The target was arsenate reductase from Pseudomonadota.

Target sequence: MITYWHNPRCSKSRAGLAFFEEKGVTVDVRLYQKDGPTLAELTKVQALLDVPAIQMMRRKDALFKELNLSADMDDAALLAAMAEHPALIERPIAFTATTARIGRPTEALAELL

Starting antibody Fv, numbered sequentially along each chain: VH: QVQLVQSGAEVKKPGASVKVSCKASGYSLAGRAMNWMRQAPGQGLEWMGWIFWDDAETTYADKFQGRVTFTLDTSISTAYMELSRLRSDDTAVYYCARKKWGVTSPGYYWGQGTLVTVSS VL: DVVMTQSPLSLPVTLGQPASISCRSSQSLLFIAGLQLLHWYLQKPGQSPQLLIYLASNRGSGVPDRFSGSGSGTDFTLKISRVEAEDVGVYYCMQGLQAPKTFGQGTKLEIK

A model of the two together, with the target as the first chain:
Amino acid sequence: MITYWHNPRCSKSRAGLAFFEEKGVTVDVRLYQKDGPTLAELTKVQALLDVPAIQMMRRKDALFKELNLSADMDDAALLAAMAEHPALIERPIAFTATTARIGRPTEALAELL
Amino acid sequence: QVQLVQSGAEVKKPGASVKVSCKASGYSLAGRAMNWMRQAPGQGLEWMGWIFWDDAETTYADKFQGRVTFTLDTSISTAYMELSRLRSDDTAVYYCARKKWGVTSPGYYWGQGTLVTVSS
Amino acid sequence: DVVMTQSPLSLPVTLGQPASISCRSSQSLLFIAGLQLLHWYLQKPGQSPQLLIYLASNRGSGVPDRFSGSGSGTDFTLKISRVEAEDVGVYYCMQGLQAPKTFGQGTKLEIK
Repeated sequence: MITYWHNPRCSKSRAGLAFFEEKGVTVDVRLYQKDGPTLAELTKVQALLDVPAIQMMRRKDALFKELNLSADMDDAALLAAMAEHPALIERPIAFTATTARIGRPTEALAELL
Repeated sequence: QVQLVQSGAEVKKPGASVKVSCKASGYSLAGRAMNWMRQAPGQGLEWMGWIFWDDAETTYADKFQGRVTFTLDTSISTAYMELSRLRSDDTAVYYCARKKWGVTSPGYYWGQGTLVTVSS
Repeated sequence: DVVMTQSPLSLPVTLGQPASISCRSSQSLLFIAGLQLLHWYLQKPGQSPQLLIYLASNRGSGVPDRFSGSGSGTDFTLKISRVEAEDVGVYYCMQGLQAPKTFGQGTKLEIK
């Protein structure tokens, strides 16, 4: 089962969803800005992605600066910020029980198949 | 194994500039910031700023704004710190340091340090 | 800038006795989810600083359990339950809340 963190207003998020639809793959769509991931979920997804927490984030978003966040902050702090403010989360992110990918570029999502 | 290897010690006169290199090995540079810190003899640590590997975005501590420049050469995994218009109170050991990642170990990987001596 | 103030600055200790170091910040280091963005480092003679305690109370990897940290907001403490000869060096607290990252003045621990 693939979980898909989706923002309908984001073109890359729509492209990733279309990629799975074109392949005939059904995904469990989560509108993560309305139903925000918990700190525990974000921590698990970071472990599956195997990247620094900053790579899961929209670092250039105005909210990032407004909260006085920085690329050098501890992962625990950045994950907590994403849990509190889901708009900070980079999209799309898709994952299974064992594997996660950021759909930038969209083709990276093929690793979940 | 992560390693940060810095260039050798330098002696400079007031008014000169110094450029310290920091070569990273044993890890991916993506998503990482290289910090620069210094420690004057017998004094505490002082954070100078950082540079982000992905886009070269920099933040300088106000004290150094206008005198310090951080740059990258990503082709050789090397960060640089250049400090201009040196004064005698710029004598210090200069460190590059990279934040570790993961929720359970937010420490730094430190370079070995570069002594810069500014004397007339 | 966030000013970090350590006390004492010099700490002579008898081997096997406890030691305690205070760190006070000019503003709260409390962050989202109750995190306290305060870390402790030990700089042994001739070495770069090494992480001891992160997020106020968590021991770094390989750090003996005789080291502990506590505190919240603006007031933090590092404790060593039984000082050993290898504990000699300068202890720093550092705030990770905002730029510029700032350190306390350092506490020099030495065996008397």

All structures and outcomes here were computed predictions, and none was measured experimentally.

The first variant, VH N35R, had a lower predicted affinity than the starting Fv, which remained the parent sequence. In CDR-H1, Asn35 had hydrogen-bonded to target Asp72, and arginine formed a salt bridge instead, while VH Lys99 switched from target Asp74 to Asp75. The long side chain may have been harder to accommodate despite its complementary charge.

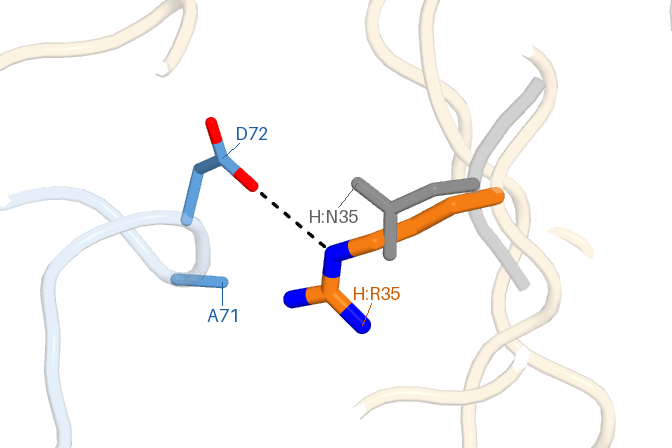
VH N35R beside target Ala71 and Asp72, with the old side chain in gray, the new one in orange and target residues in blue. Each close-up shows one of several predicted models, with close polar atoms joined by dashes; only those that persist from model to model count as bonds in the text.

VL F31R/K101Y was computed to be unfavorable. Arg31 in CDR-L1 paired with target Glu84 but gave up the phenylalanine's contacts with target Leu69, Met73 and Ala77. Tyr101 in CDR-L3 added hydrogen bonds to target Ser70 and the Met73 backbone. Lost hydrophobic packing may have outweighed these polar gains, although neither swap was tested alone.

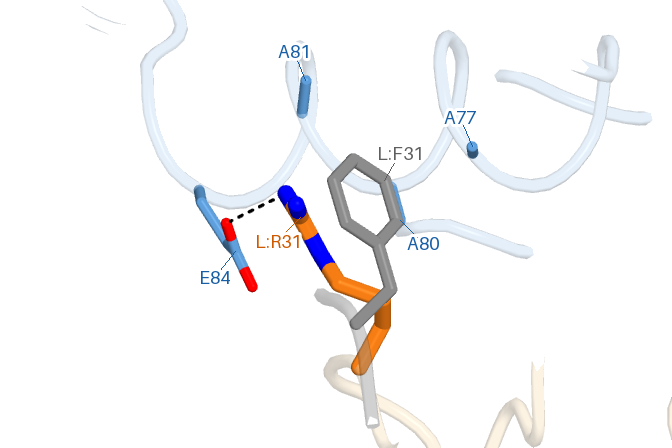
VL F31R with target Ala77, Ala80, Ala81 and Glu84.

With VH G31I, predicted binding was unchanged. The CDR-H1 glycine had only skirted target Pro52, Ile54 and Gln55, and isoleucine rested against Gln55. A hydrophobic contact with this polar residue apparently offered little.

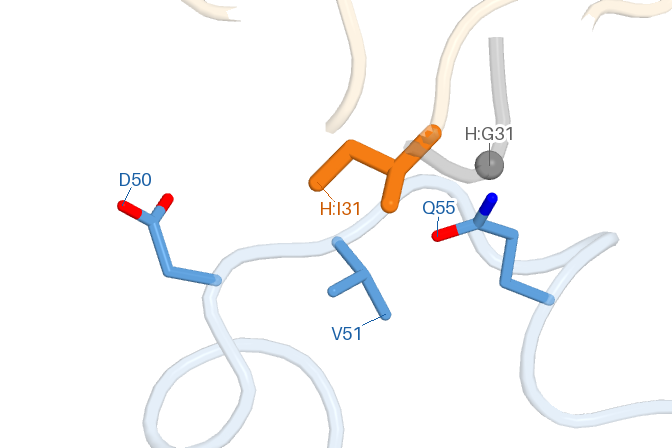
VH G31I near target Asp50, Val51 and Gln55.

The predicted effect of VH D55V was neutral. Asp55 in CDR-H2 had formed salt bridges with target Arg59 and Lys60, whereas valine made no lasting contact. Those bridges may have contributed little, or a new hydrogen bond from VH Trp50 to target Asp72 may have offset their loss.

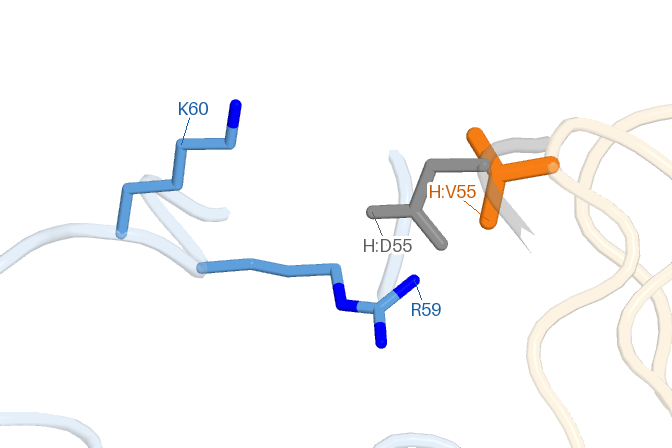
VH D55V with target Arg59 and Lys60.

VH F52P/W101M left predicted affinity about the same. Proline in CDR-H2 lost the ring's contacts with target Arg59 and Ala71, and the bridge from VH Glu57 to Arg59 also disappeared. In CDR-H3, methionine covered target Asp50, Val51 and Pro52 as tryptophan had, suggesting that this patch did not require an aromatic partner.

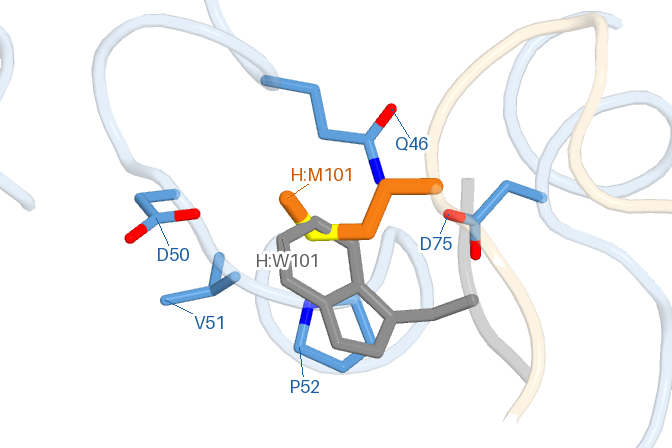
VH W101M with target Asp50, Val51, Pro52 and their neighbors.

VH N35H was computed to be neutral. Histidine lay against target Asp72 without the asparagine's hydrogen bond. Set beside the arginine result, this suggested that modest size mattered more here than that particular bond.

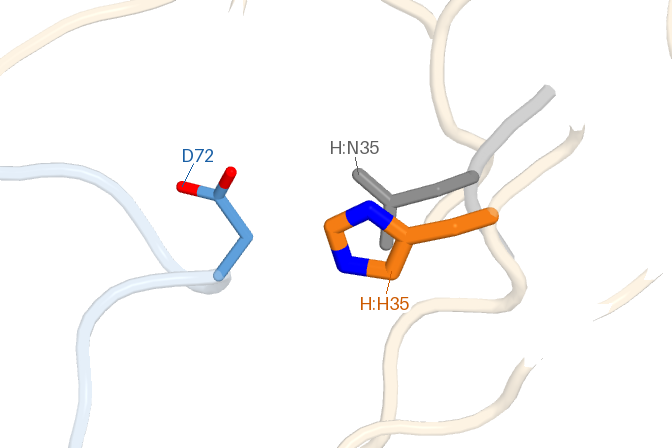
VH N35H beside target Asp72.

VH R32N improved predicted binding, and this variant became the parent sequence. The CDR-H1 arginine had leaned on target Pro52, which asparagine hardly reached. Elsewhere, the VH Ala30 backbone gained a hydrogen bond to target Gln55, and VH Lys99 bonded to the target Met73 backbone while trading Asp74 for Asp75. The same lysine shift had accompanied the unfavorable N35R swap, so it could not explain the gain by itself.

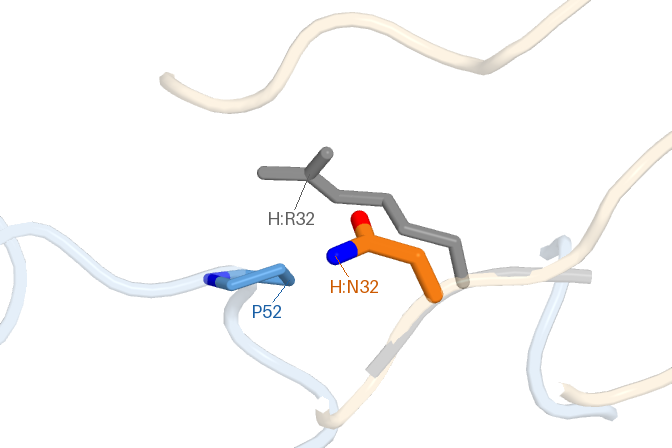
VH R32N beside target Pro52.

Predicted affinity was higher with VL G96V, which was carried forward. Both glycine and valine at this CDR-L3 position made only glancing contact with target Met73 and Asp74. On the other chain, VH Asp54 replaced Ala30 as the hydrogen-bond partner of target Gln55, and VH Glu57 gained a bridge to target Lys60. The benefit was probably indirect, perhaps arising from a less flexible loop.

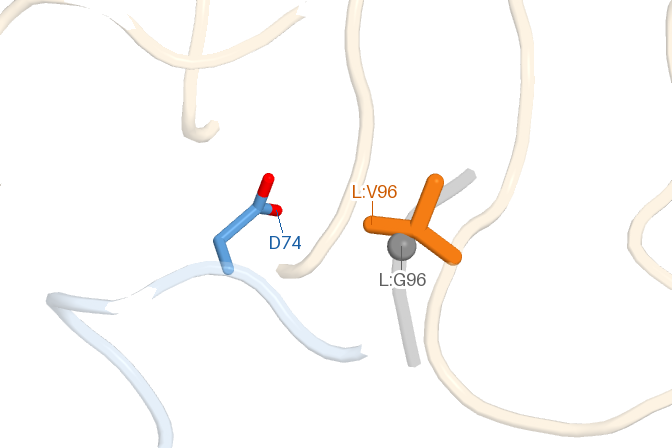
VL G96V near target Asp74.

VH V103Y made no appreciable difference to predicted binding. Valine in CDR-H3 had only brushed the target, whereas tyrosine settled against target Leu39, Ala76 and Leu79. Losses elsewhere, including the bridge from VH Glu57 to target Lys60, may have balanced the added packing.

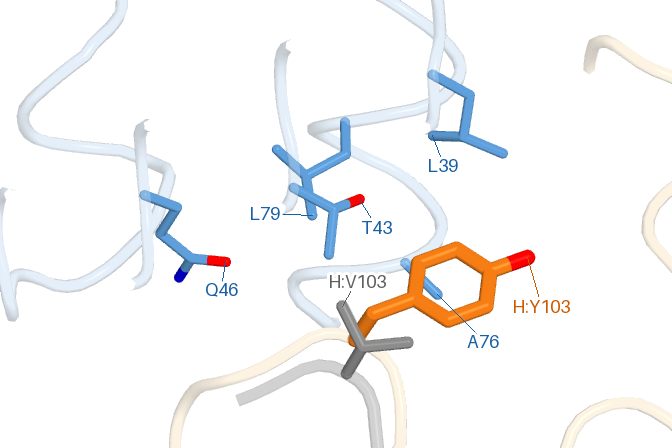
VH V103Y among target Leu39, Thr43, Gln46, Ala76 and Leu79.

For VH W50F/VL F31S, the predicted effect was strongly negative. In the parent sequence, VH Trp50 in CDR-H2 had contacted target Ala71 and Asp72, and VL Phe31 had covered target Leu69, Met73 and Ala77. The variant could not be placed reliably on the target, so its contacts were unknown. Shrinking both aromatic residues plausibly removed important packing, but this variant could not separate their contributions.

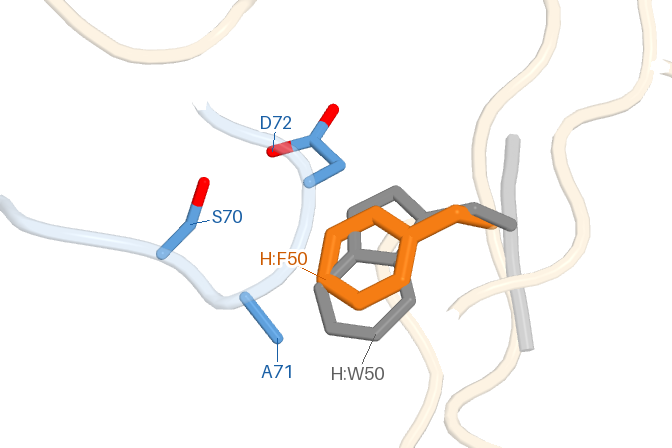
VH W50F with target Ser70, Ala71 and Asp72.

Predicted binding was unchanged by VH G102K/VL L97Q. Lysine in CDR-H3 lost the glycine's backbone hydrogen bond to target Asp75 and merely grazed target Asp50, forming no salt bridge. Glutamine in CDR-L3, like the leucine before it, stayed at the fringe near target Met73.

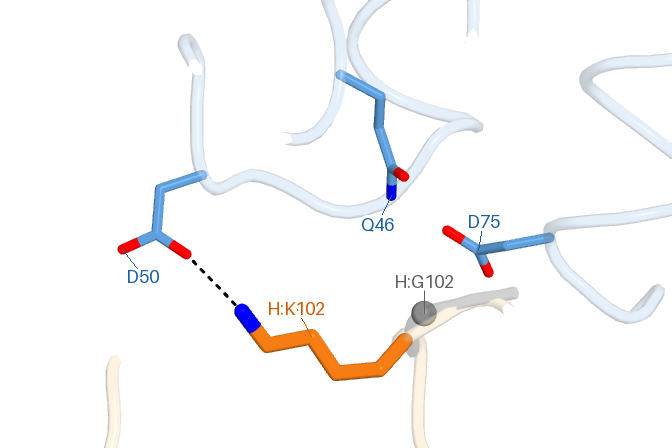
VH G102K near target Gln46, Asp50 and Asp75.

The VH W101H variant roughly matched the parent sequence in predicted affinity. Histidine kept the contact with target Pro52 and exchanged those with Asp50 and Val51 for a hydrogen bond to target Asp75. As with methionine earlier, the position appeared tolerant of different chemistry.

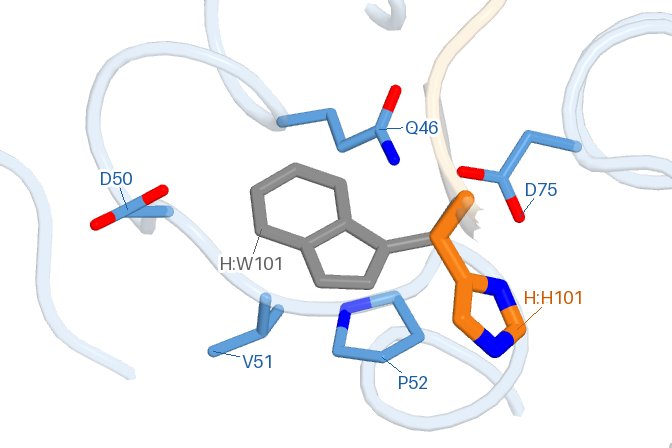
VH W101H with target Gln46, Asp50, Val51, Pro52 and Asp75.

VH A33T/W50F was computed to be favorable, and both swaps entered the parent sequence. Threonine in CDR-H1 kept the alanine's contact with target Asp72, added a hydrogen bond to it and reached target Ala71. Phe50 stayed against Asp72 but no longer met Ala71. The smaller ring may have made room for threonine, though neither swap could be credited alone. Because Phe50 was tolerated here, VL F31S became the likelier cause of the earlier large drop, unless Thr33 was compensating.

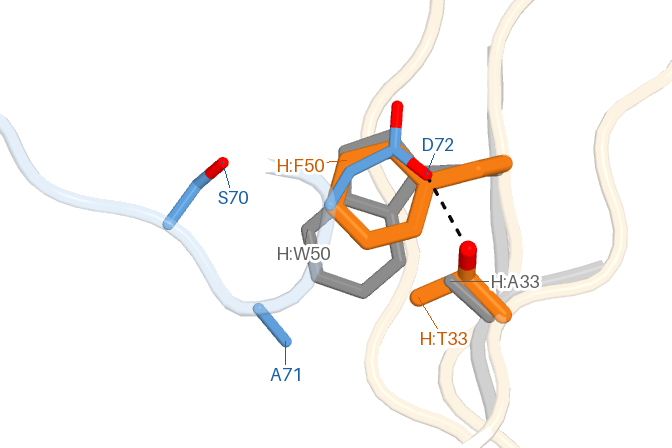
VH A33T/W50F with target Ser70, Ala71 and Asp72.

VH K99Y reduced predicted binding. Lys99 in CDR-H3 had touched target Asp72, hydrogen-bonded to the Met73 backbone and formed a salt bridge with Asp74. Tyrosine contacted Met73 and hydrogen-bonded to both the side chain and backbone of Asp74. Neutral hydrogen bonds apparently could not replace a positive charge beside this acidic loop.

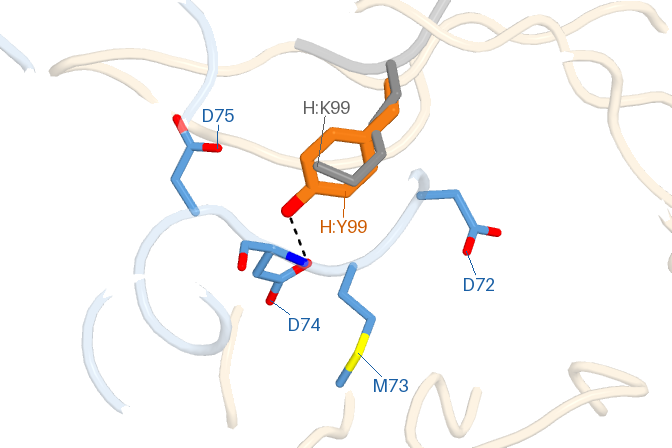
VH K99Y with target Asp72, Met73, Asp74 and Asp75.

VH A30S had a neutral predicted effect. The CDR-H1 alanine had lain at the margin of target Pro52 and Gln55, and serine hydrogen-bonded to Gln55. That bond may have done little more than replace one to water.

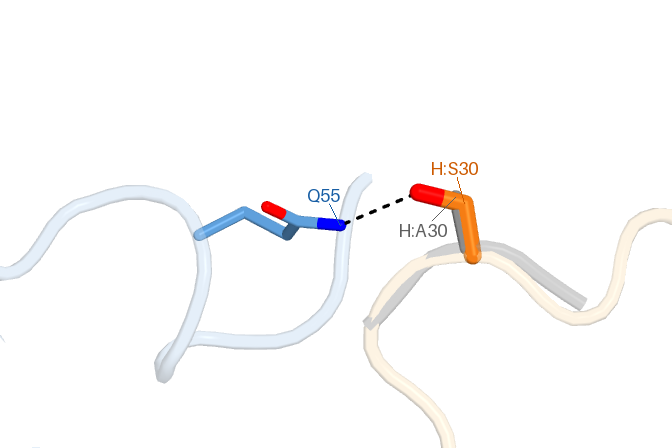
VH A30S beside target Gln55.

Predicted affinity was lower for VH N35D/K99A. Asp35 put a negative charge next to target Asp72 in place of a hydrogen bond, and Ala99 lost all of the lysine's contacts. The hydrogen bond from VH Thr33 to target Asp72 also disappeared. Charge repulsion and the missing lysine were both plausible causes, and their shares could not be distinguished.

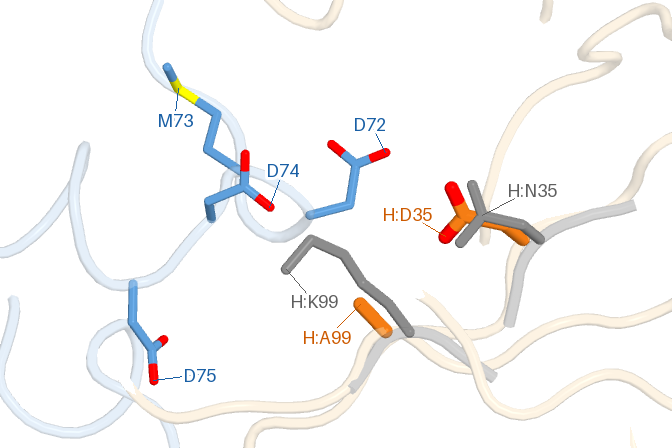
VH N35D/K99A with target Asp72, Met73, Asp74 and Asp75.

The best design overall carried VH R32N/A33T/W50F and VL G96V. Its predicted affinity was much higher than that of the starting Fv, and its interface was modelled with confidence.

Final sequence: VH: QVQLVQSGAEVKKPGASVKVSCKASGYSLAGNTMNWMRQAPGQGLEWMGFIFWDDAETTYADKFQGRVTFTLDTSISTAYMELSRLRSDDTAVYYCARKKWGVTSPGYYWGQGTLVTVSS VL: DVVMTQSPLSLPVTLGQPASISCRSSQSLLFIAGLQLLHWYLQKPGQSPQLLIYLASNRGSGVPDRFSGSGSGTDFTLKISRVEAEDVGVYYCMQVLQAPKTFGQGTKLEIK

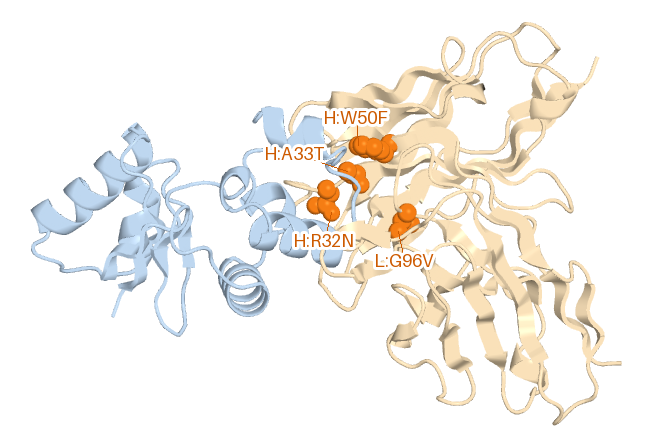
The whole final complex, with the target in pale blue, the binder in pale orange and side chains that differ from the start as orange spheres.

Taken together, the predictions favored a binder that met the target's acidic Asp72 to Asp74 loop with compact hydrogen-bond donors and positive charge. VH Thr33 and Asn35 bonded to target Asp72, with VH Phe50 alongside and VL Lys101 supplying a salt bridge, while VH Lys99 and VL His39 engaged target Asp74. They also favored hydrophobic cover nearby, with aromatic VL Phe31 over target Leu69, Met73 and Ala77, and VL Ile32 and Leu37 along the adjoining helix. Asparagine was preferred to arginine at VH 32, and valine to glycine at VL 96, despite little direct contact.

VH Phe52, Asp55, Trp101 and Gly102 extended the interface but tolerated the swaps tried, and extra contacts from VH 30, 31 and 103 brought no predicted gain. The changes to avoid were arginine at VH 35 and loss of the positive charge at VH 99, along with, on the evidence of paired swaps only, an acidic residue at VH 35 or a polar replacement for VL Phe31.